User: The target is a flagellar brake protein from an Armatimonadota bacterium, possibly just one domain: MEARINQRMELFIGGKPYVSRVEEVDGRRIWVSAPFDDNGNVLRVGTGTAIKGRLLDPQGVWEFAGRIAGERMDSIPLVAVDMTGDLILSESRSAARHPCMERVHIVIFSGQRVRPCEGKILDISTSGARAEVMNPWPEPKVGHQVIITTMRQPPLQAAGEIVWARAVLMRGRNYLLGVRWLPSSRAAGRQLMLTIAAPADGQVDRTPGRAHVR

The starting design is a 74-residue minibinder: GEVVRVETNEGKDANGHEFEVDLEVERDEEDDSGNGYIIDVNVKPSTDEVSIVDIFFKISDISLEVVKELEEEQ

The two are predicted to dock like this:
Amino acid sequence: MEARINQRMELFIGGKPYVSRVEEVDGRRIWVSAPFDDNGNVLRVGTGTAIKGRLLDPQGVWEFAGRIAGERMDSIPLVAVDMTGDLILSESRSAARHPCMERVHIVIFSGQRVRPCEGKILDISTSGARAEVMNPWPEPKVGHQVIITTMRQPPLQAAGEIVWARAVLMRGRNYLLGVRWLPSSRAAGRQLMLTIAAPADGQVDRTPGRAHVR
Amino acid sequence: GEVVRVETNEGKDANGHEFEVDLEVERDEEDDSGNGYIIDVNVKPSTDEVSIVDIFFKISDISLEVVKELEEEQ
């Protein structure tokens, strides 16, 4: 993993996060957009100040240690950061989850006996799904493999593994399941997602795009 | 519970390896949901190279079909 031009990032200076973006990369030195203080002024940071950076990537968050190495005015104010160590993955993010409500059959494999059950997919991604299963047998457990089959015509199917299971105390014998698609079923999982995910027709994600973490 | 169906089904994995799936279907008399059948499954692969995931897909498909048929006979 290496820093890339236009990559969004956070700089931690004095323990406080500031939003920035990679503008240039030159070996271990990156030039980033200057952070702004709470009053909207360019934050002045002394050369040699130790910082922590977090590079935002679609697959996760990568952290590095570094030091402020200088300032430059270009079309915008820039700050040089010398990275003093390797990028370390601090947070892995799976593919985006799409809310849905898809009725399905679920078959849980725990041995030589199965009992087909009904359920629904509550959200789905290219890596897995969250589902509710009604009155399952056998009792769902981490490591059990499942086949999820839509009630559509023609039916769509995907194979997965339960990575967490939780009884729904208010709903009798129902369980919530976290399902990760098996490697051999990732294409089927993607096709299932593309088919059943509710597109946001004309609706825009209202996320502000900045994170101020304390 | 009471055995209500016995079937033998043939399957093939994506590479053409054959297997048989024997089902013995029992009514789940302890379940008040009205949709309860427990299925005992015995798989006989032709080689040890048969895809386990394709076996699971086949078991799922025939199990769902058998349950659907039994519900329609009521």

Where do they meet?

Advisor: Residues numbered above 100 here are the target's; the rest are the binder's. The binder's third strand pairs with a target loop through backbone hydrogen bonds, Ile39 to Val114 and Val41 to Gln112. Nearby, Glu26 and Asp40 form salt bridges with Arg113, and Asp28 and Asp31 with Arg115. The binder's helix lies across target strands bearing His105, Val107, Phe109, Ile147 and Gln157. All structures and binding outcomes here are computed, not measured. Each variant is compared with the working design, the best so far, initially the starting sequence.

User: Ile39 also rests against Pro116, and Asp40 against Arg113. Suppose p.Ile39Arg/p.Asp40Leu were introduced. What would happen to binding?

Advisor: It would probably weaken greatly. No reliable pose emerges. Leucine cannot keep the salt bridge, and arginine brings positive charge to an already positive loop; either could be responsible.

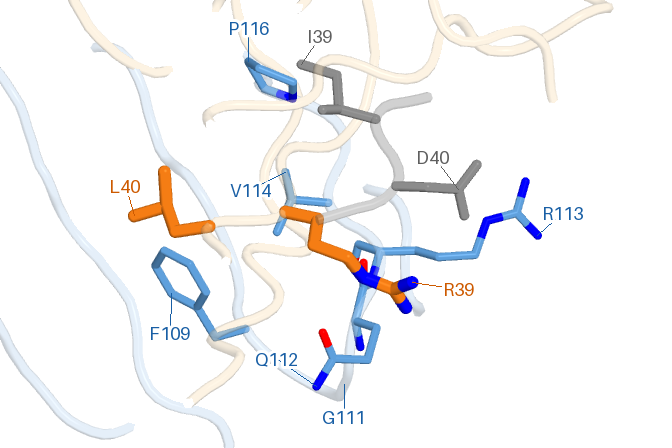
Substitutions p.Ile39Arg/p.Asp40Leu overlaid on the working design's pose near Arg113, Val114 and Pro116, with old side chains gray, new ones orange and target residues blue. The close-ups each come from a single predicted structure, whose polar contacts are dashed; the text counts only contacts that most of the models share.

User: Glu26, on the second strand, pairs with Arg113, while Tyr37, on the third, only grazes Val114, Arg115 and Pro116. Is binding preserved in p.Glu26Pro/p.Tyr37Ile?

Advisor: Yes, essentially preserved in the prediction. Pro26 has no lasting contact, Ile37 stays peripheral, and Asp28 loses its salt bridge. These outer charge pairs seem dispensable, perhaps offset by new packing from Ile59 and Ser63. The working design stays.

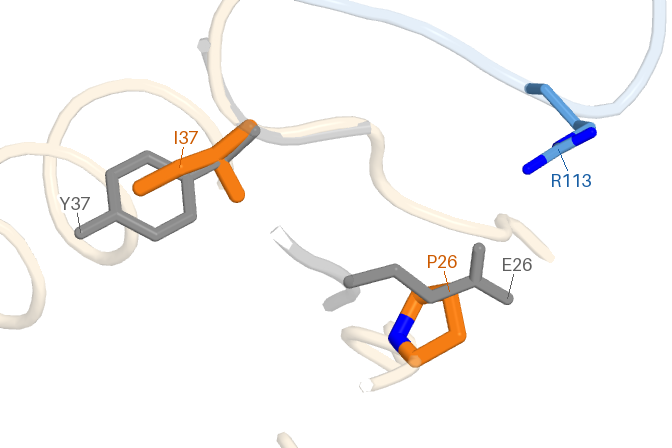
Substitutions p.Glu26Pro/p.Tyr37Ile, with target Arg113.

User: On the helix, Asp61 hydrogen-bonds to Gln157, and Leu64 contacts His105, Pro116 and Thr149. Does p.Asp61Met/p.Leu64Gln show enhanced affinity?

Advisor: No, predicted affinity is comparable, so neither substitution is kept. Met61 lies against Pro155 and Gln157, while Gln64 hydrogen-bonds to His105 and Thr149. This partly polar patch apparently accepts either packing or hydrogen bonding.

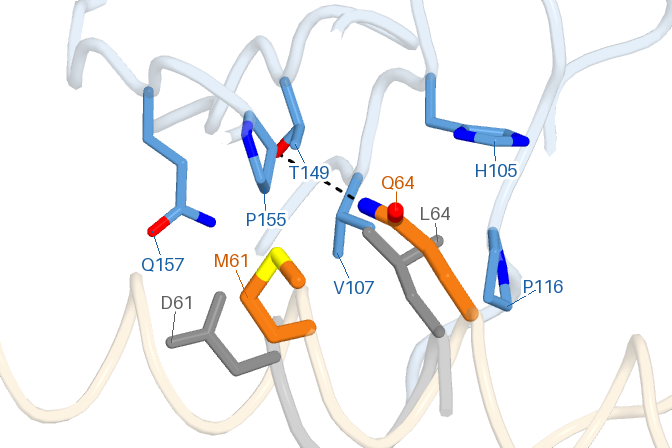
Substitutions p.Asp61Met/p.Leu64Gln beside His105, Thr149, Pro155 and Gln157.

User: Ile39 and Val41 make the backbone pairing with Val114 and Gln112. Does p.Ile39Trp/p.Val41Asp strengthen the binder's hold?

Advisor: No, modelled binding gets much weaker, with no dependable pose. Both original residues favor strand geometry. Tryptophan's bulk or aspartate's poor strand propensity could upset the pairing.

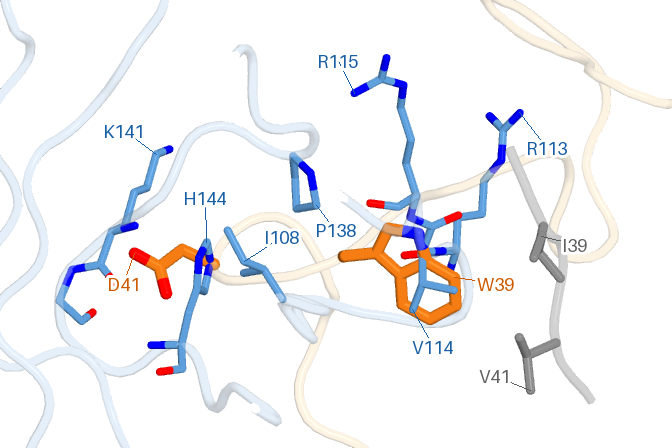
Substitutions p.Ile39Trp/p.Val41Asp overlaid on the working design's pose, with Arg113, Val114 and Arg115.

User: Loop residue Gly36 brushes Arg115, and helix residue Val53 brushes Ala159, Leu182 and Ser184. I need a binder at least as good as the working design. Does p.Gly36Lys/p.Val53Gln clear that bar?

Advisor: No, it is predicted to fall short. Gln53 contacts Ala159 and hydrogen-bonds to Ser184, but Lys36 finds no stable partner and Ile38 trades Arg113 for Trp137. Losing a flexible glycine, or adding positive charge near Arg115, may outweigh the new bond.

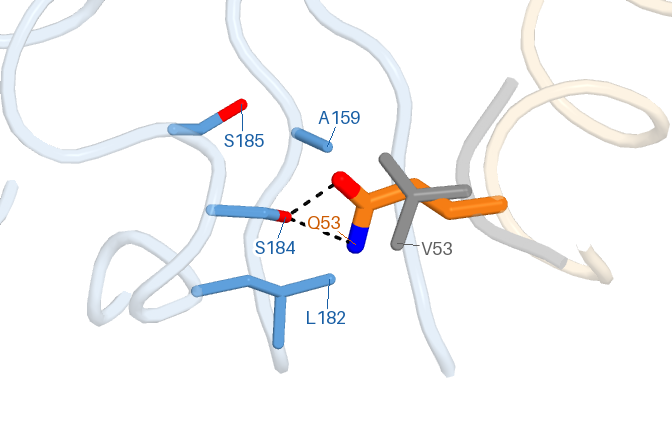
Substitution p.Val53Gln beside Ala159, Leu182 and Ser184.

User: Asn35, in a loop, has no regular contact; Phe56, on the helix, sits against Phe109, Gln145 and Ile147. Does p.Asn35Gln/p.Phe56Val lose affinity?

Advisor: Yes, predicted affinity drops. Gln35 only skims Arg115, and Val56 keeps Phe109 and Ile147 but misses Gln145. The Glu26 salt bridge also goes. Valine probably covers this largely hydrophobic patch less well than a ring.

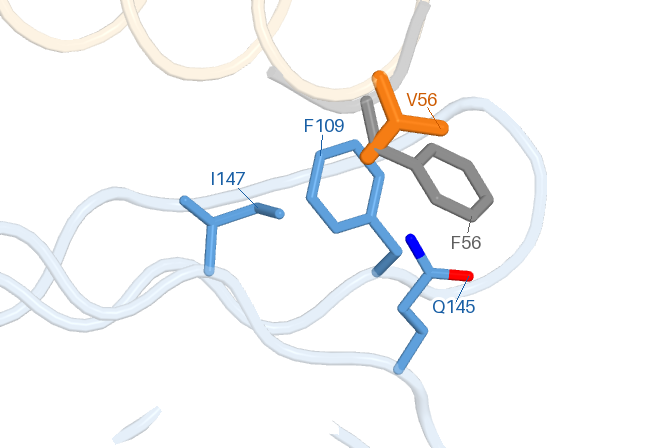
Substitution p.Phe56Val beside Phe109, Gln145 and Ile147.

User: Glu29 is a loop residue without a settled contact. Suppose it changed along with Phe56, on that same patch, in p.Glu29Pro/p.Phe56Lys. What would happen?

Advisor: Binding would probably weaken sharply, and no trustworthy pose is found. A charge against Phe109 and Ile147 is the likelier cause, though proline could also distort the loop.

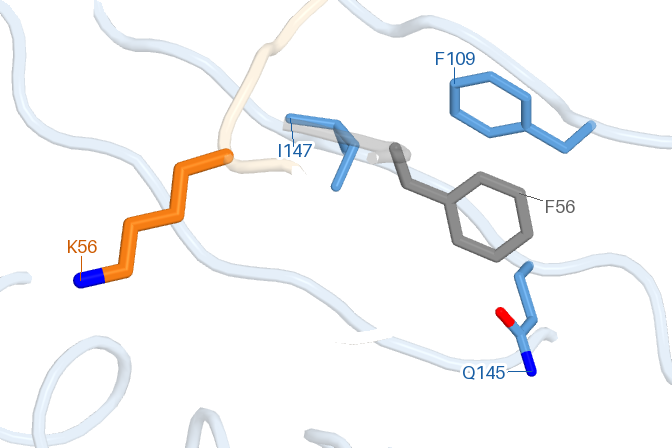
Substitution p.Phe56Lys overlaid on the working design's pose near Phe109, Gln145 and Ile147.

User: Neighboring Glu30 also lacks a stable contact. Is binding preserved in p.Glu30Asp/p.Phe56Lys?

Advisor: No, it is greatly reduced in the prediction, again without a credible pose. The same result with a milder partner substitution points toward Lys56, whose charge would be costly to bury.

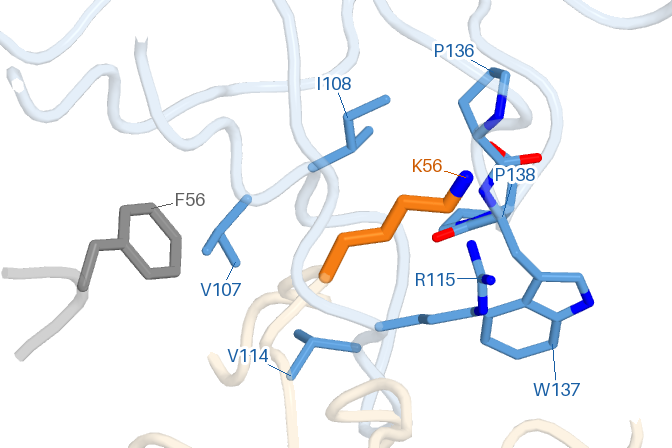
Substitution p.Phe56Lys overlaid on the working design's pose, with Val107, Ile108, Val114 and Trp137.

User: Val41 pairs with Gln112, and Phe56 covers Phe109, Gln145 and Ile147. Does p.Val41Gln/p.Phe56Val show enhanced affinity?

Advisor: No, computed affinity is much diminished. Gln41 adds hydrogen bonds to the Gly111 and Gln112 backbone, but Val56 again misses Gln145, Asp40 loses its salt bridge, and Ser60 leaves Val107. This fares worse than the earlier Val56 variant, suggesting that Gln41 adds a cost despite its extra bonds.

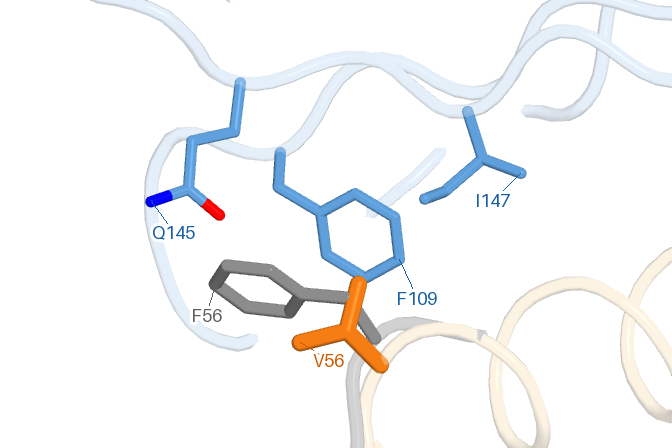
Substitution p.Phe56Val with Phe109, Gln145 and Ile147.

User: Asp48 sits in a loop with no consistent target contact, and Leu64 meets His105, Pro116 and Thr149. Does p.Asp48Pro/p.Leu64Ile strengthen the hold?

Advisor: Yes, it strengthens predicted binding and becomes the working design. Pro48 has no lasting contact and Ile64 keeps only His105, while Ile38 gains Trp137 and Ser63 gains Pro116. Those gains also appear in unimproved variants, so the contacts don't explain the result. Proline may stiffen its loop, but neither substitution is isolated.

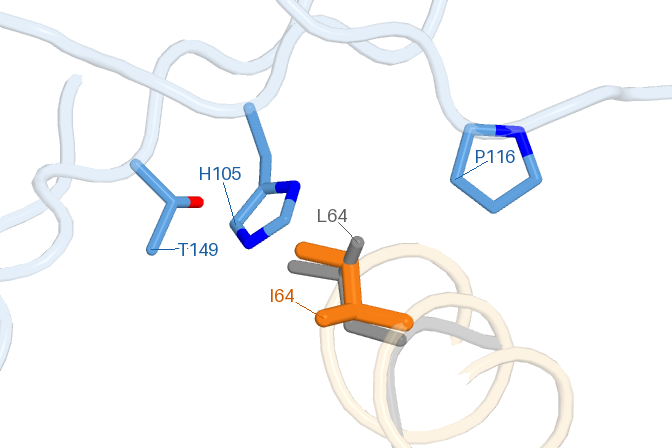
Substitution p.Leu64Ile near His105, Pro116 and Thr149.

User: Ile38, on the third strand, now contacts Arg113 and Trp137, and Ile64 contacts His105. Is p.Ile38Leu/p.Ile64Met at least as good as this working design?

Advisor: Yes, it is predicted to match it, without replacing it. Leu38 adds Arg115, and Met64 reaches Pro116 and Thr149, while Asp40 packs less against Arg113. Both positions seem to tolerate other hydrophobic shapes.

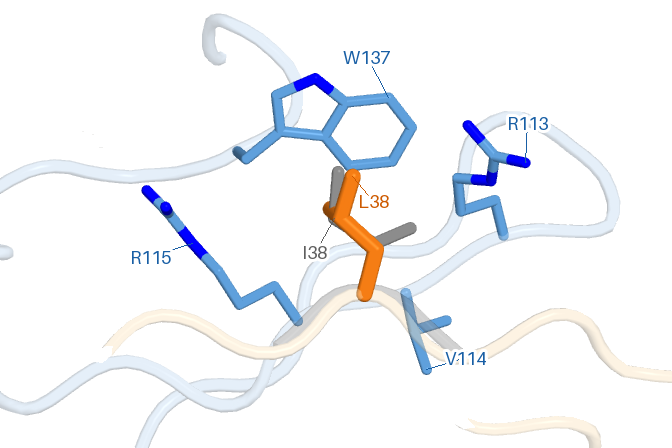
Substitution p.Ile38Leu beside Arg113, Arg115 and Trp137.

User: Helix residue Ser63 rests on Pro116, while Glu30 has no steady partner. Does p.Glu30Asp/p.Ser63Arg lose affinity?

Advisor: Yes, the predicted loss is large, with no reliable pose. Arginine may be too big for the space beside Pro116, and brings positive charge near Arg115. Asp30 is the milder change, though it is never tested alone.

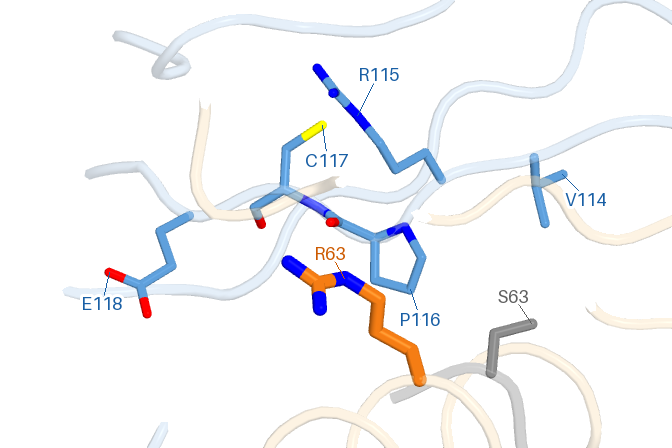
Substitution p.Ser63Arg overlaid on the working design's pose near Arg115 and Pro116.

User: On the helix, Phe57 contacts Ile147, Gln157, Ala158 and Ala159, and Ser60 contacts Val107 and Ile147. What would p.Phe57Leu/p.Ser60Glu do?

Advisor: It would probably weaken binding severely, leaving no convincing pose. Glutamate would push a larger, charged group against two hydrophobic residues, a plausible cause, although Leu57 may contribute.

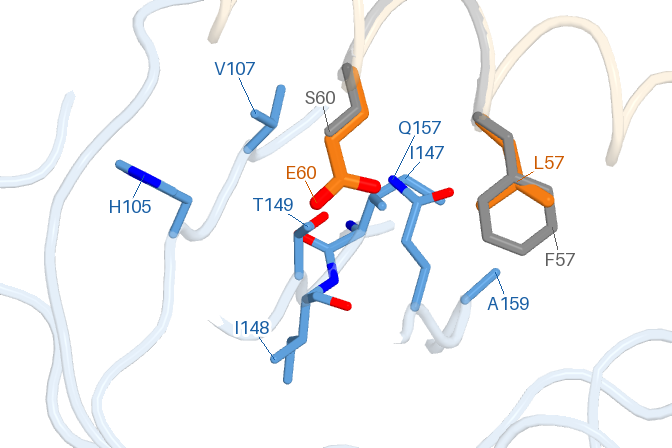
Substitutions p.Phe57Leu/p.Ser60Glu overlaid on the working design's pose near Val107, Ile147 and Gln157.

User: Phe57 and Asp61 both touch Gln157, the latter by a hydrogen bond. Is binding preserved in p.Phe57Trp/p.Asp61Asn?

Advisor: No, predicted binding is reduced. Asn61 keeps the hydrogen bond, while Trp57 retains Ile147 and Ala159 and reaches Ala188, but leaves Gln157 and Ala158. The larger ring may fit less well, or losing the negative charge may matter.

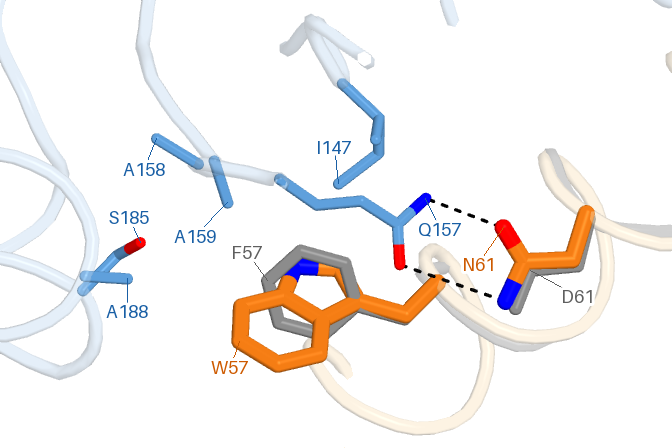
Substitutions p.Phe57Trp/p.Asp61Asn beside Ile147, Gln157, Ala159 and Ala188.

User: Ile38 lies against Arg113 and Trp137, and Phe56 against Phe109, Gln145 and Ile147. Does p.Ile38Thr/p.Phe56Tyr show enhanced affinity?

Advisor: No, modelled affinity is far lower, and the pose is uncertain. Each substitution puts a hydroxyl into a nonpolar contact, where it may lack a partner. Their effects cannot be separated.

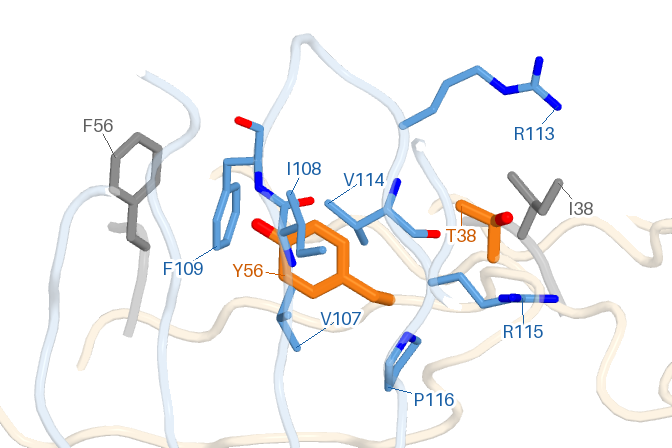
Substitutions p.Ile38Thr/p.Phe56Tyr overlaid on the working design's pose, with Phe109, Arg113 and Arg115.

User: Ile39 pairs with the Val114 backbone, and Val53 lightly touches Ala159, Leu182 and Ser184. Does p.Ile39Val/p.Val53Asn strengthen the hold?

Advisor: No, binding is expected to get much weaker, with no dependable pose. Valine suits strands but offers less packing surface, and asparagine is polar and poor in helices. Either could matter, as every variant changing either position has fared worse.

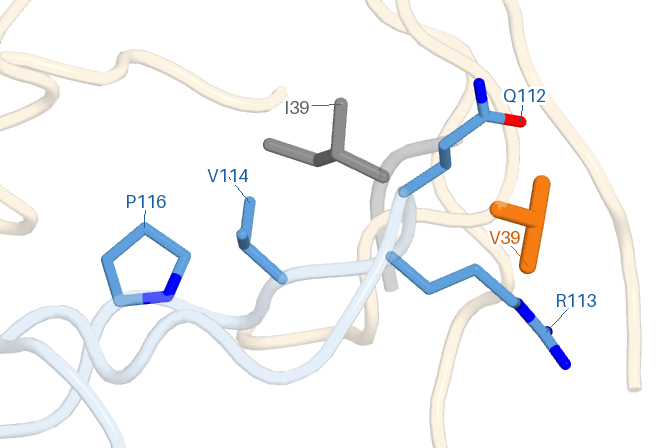
Substitution p.Ile39Val overlaid on the working design's pose near Val114 and Pro116.

User: Ile38 contacts Arg113 and Trp137; Phe57 contacts Ile147 and the stretch from Gln157 to Ala159. Does p.Ile38Phe/p.Phe57Lys at least equal the working design?

Advisor: Yes, and it is predicted to surpass it, so both substitutions are kept. Phe38 lies against Arg113, Arg115 and Trp137, Lys57 touches only Gln157, and Ile39 and Ile59 gain packing on Val114. An aromatic ring may suit the arginines and tryptophan better than leucine, which reached the same residues. Phe57's packing appears dispensable here, though neither substitution can take sole credit.

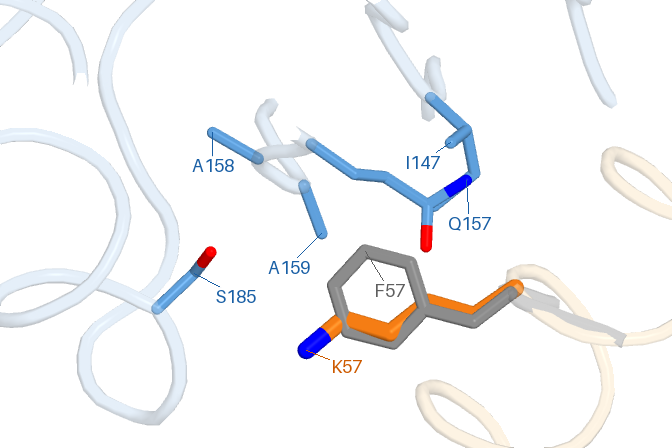
Substitution p.Phe57Lys near Ile147, Gln157 and Ala159.

User: Which design is best overall?

Advisor: That one, carrying p.Ile38Phe/p.Asp48Pro/p.Phe57Lys/p.Leu64Ile. Its interface is modelled with confidence, and it is predicted to bind far better than the start: GEVVRVETNEGKDANGHEFEVDLEVERDEEDDSGNGYFIDVNVKPSTPEVSIVDIFKKISDISIEVVKELEEEQ

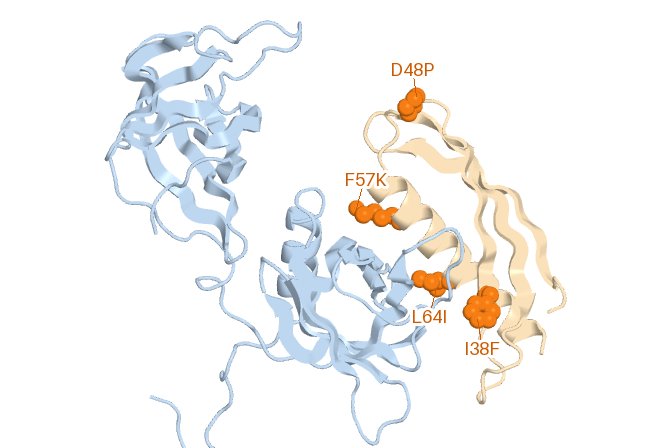
The final complex, with the target pale blue, the binder pale orange and side chains that differ from the start as orange spheres.

User: What does this target want from a binder?

Advisor: The predictions favor a strand paired with target Gln112 and Val114, keeping binder Ile39 and Val41, with Asp40 facing Arg113. At position 38 they favor a hydrophobic side chain, phenylalanine in the best design, against Arg113, Arg115 and Trp137. Acidic residues complement those arginines, though the Glu26 and Asp28 bridges seem optional.

On the helix, they favor Phe56 over Phe109 and Ile147, valine at 53, and small serines at 60 and 63. Positions 57, 61 and 64 allow more variety, with lysine, aspartate and isoleucine in the best design, which also has proline at loop position 48.

They disfavor replacing Phe56, disturbing the paired strand, or putting large charged residues at 60 and 63. Since substitutions always come in pairs, these preferences are inferences, and extra contacts alone do not guarantee better predicted binding.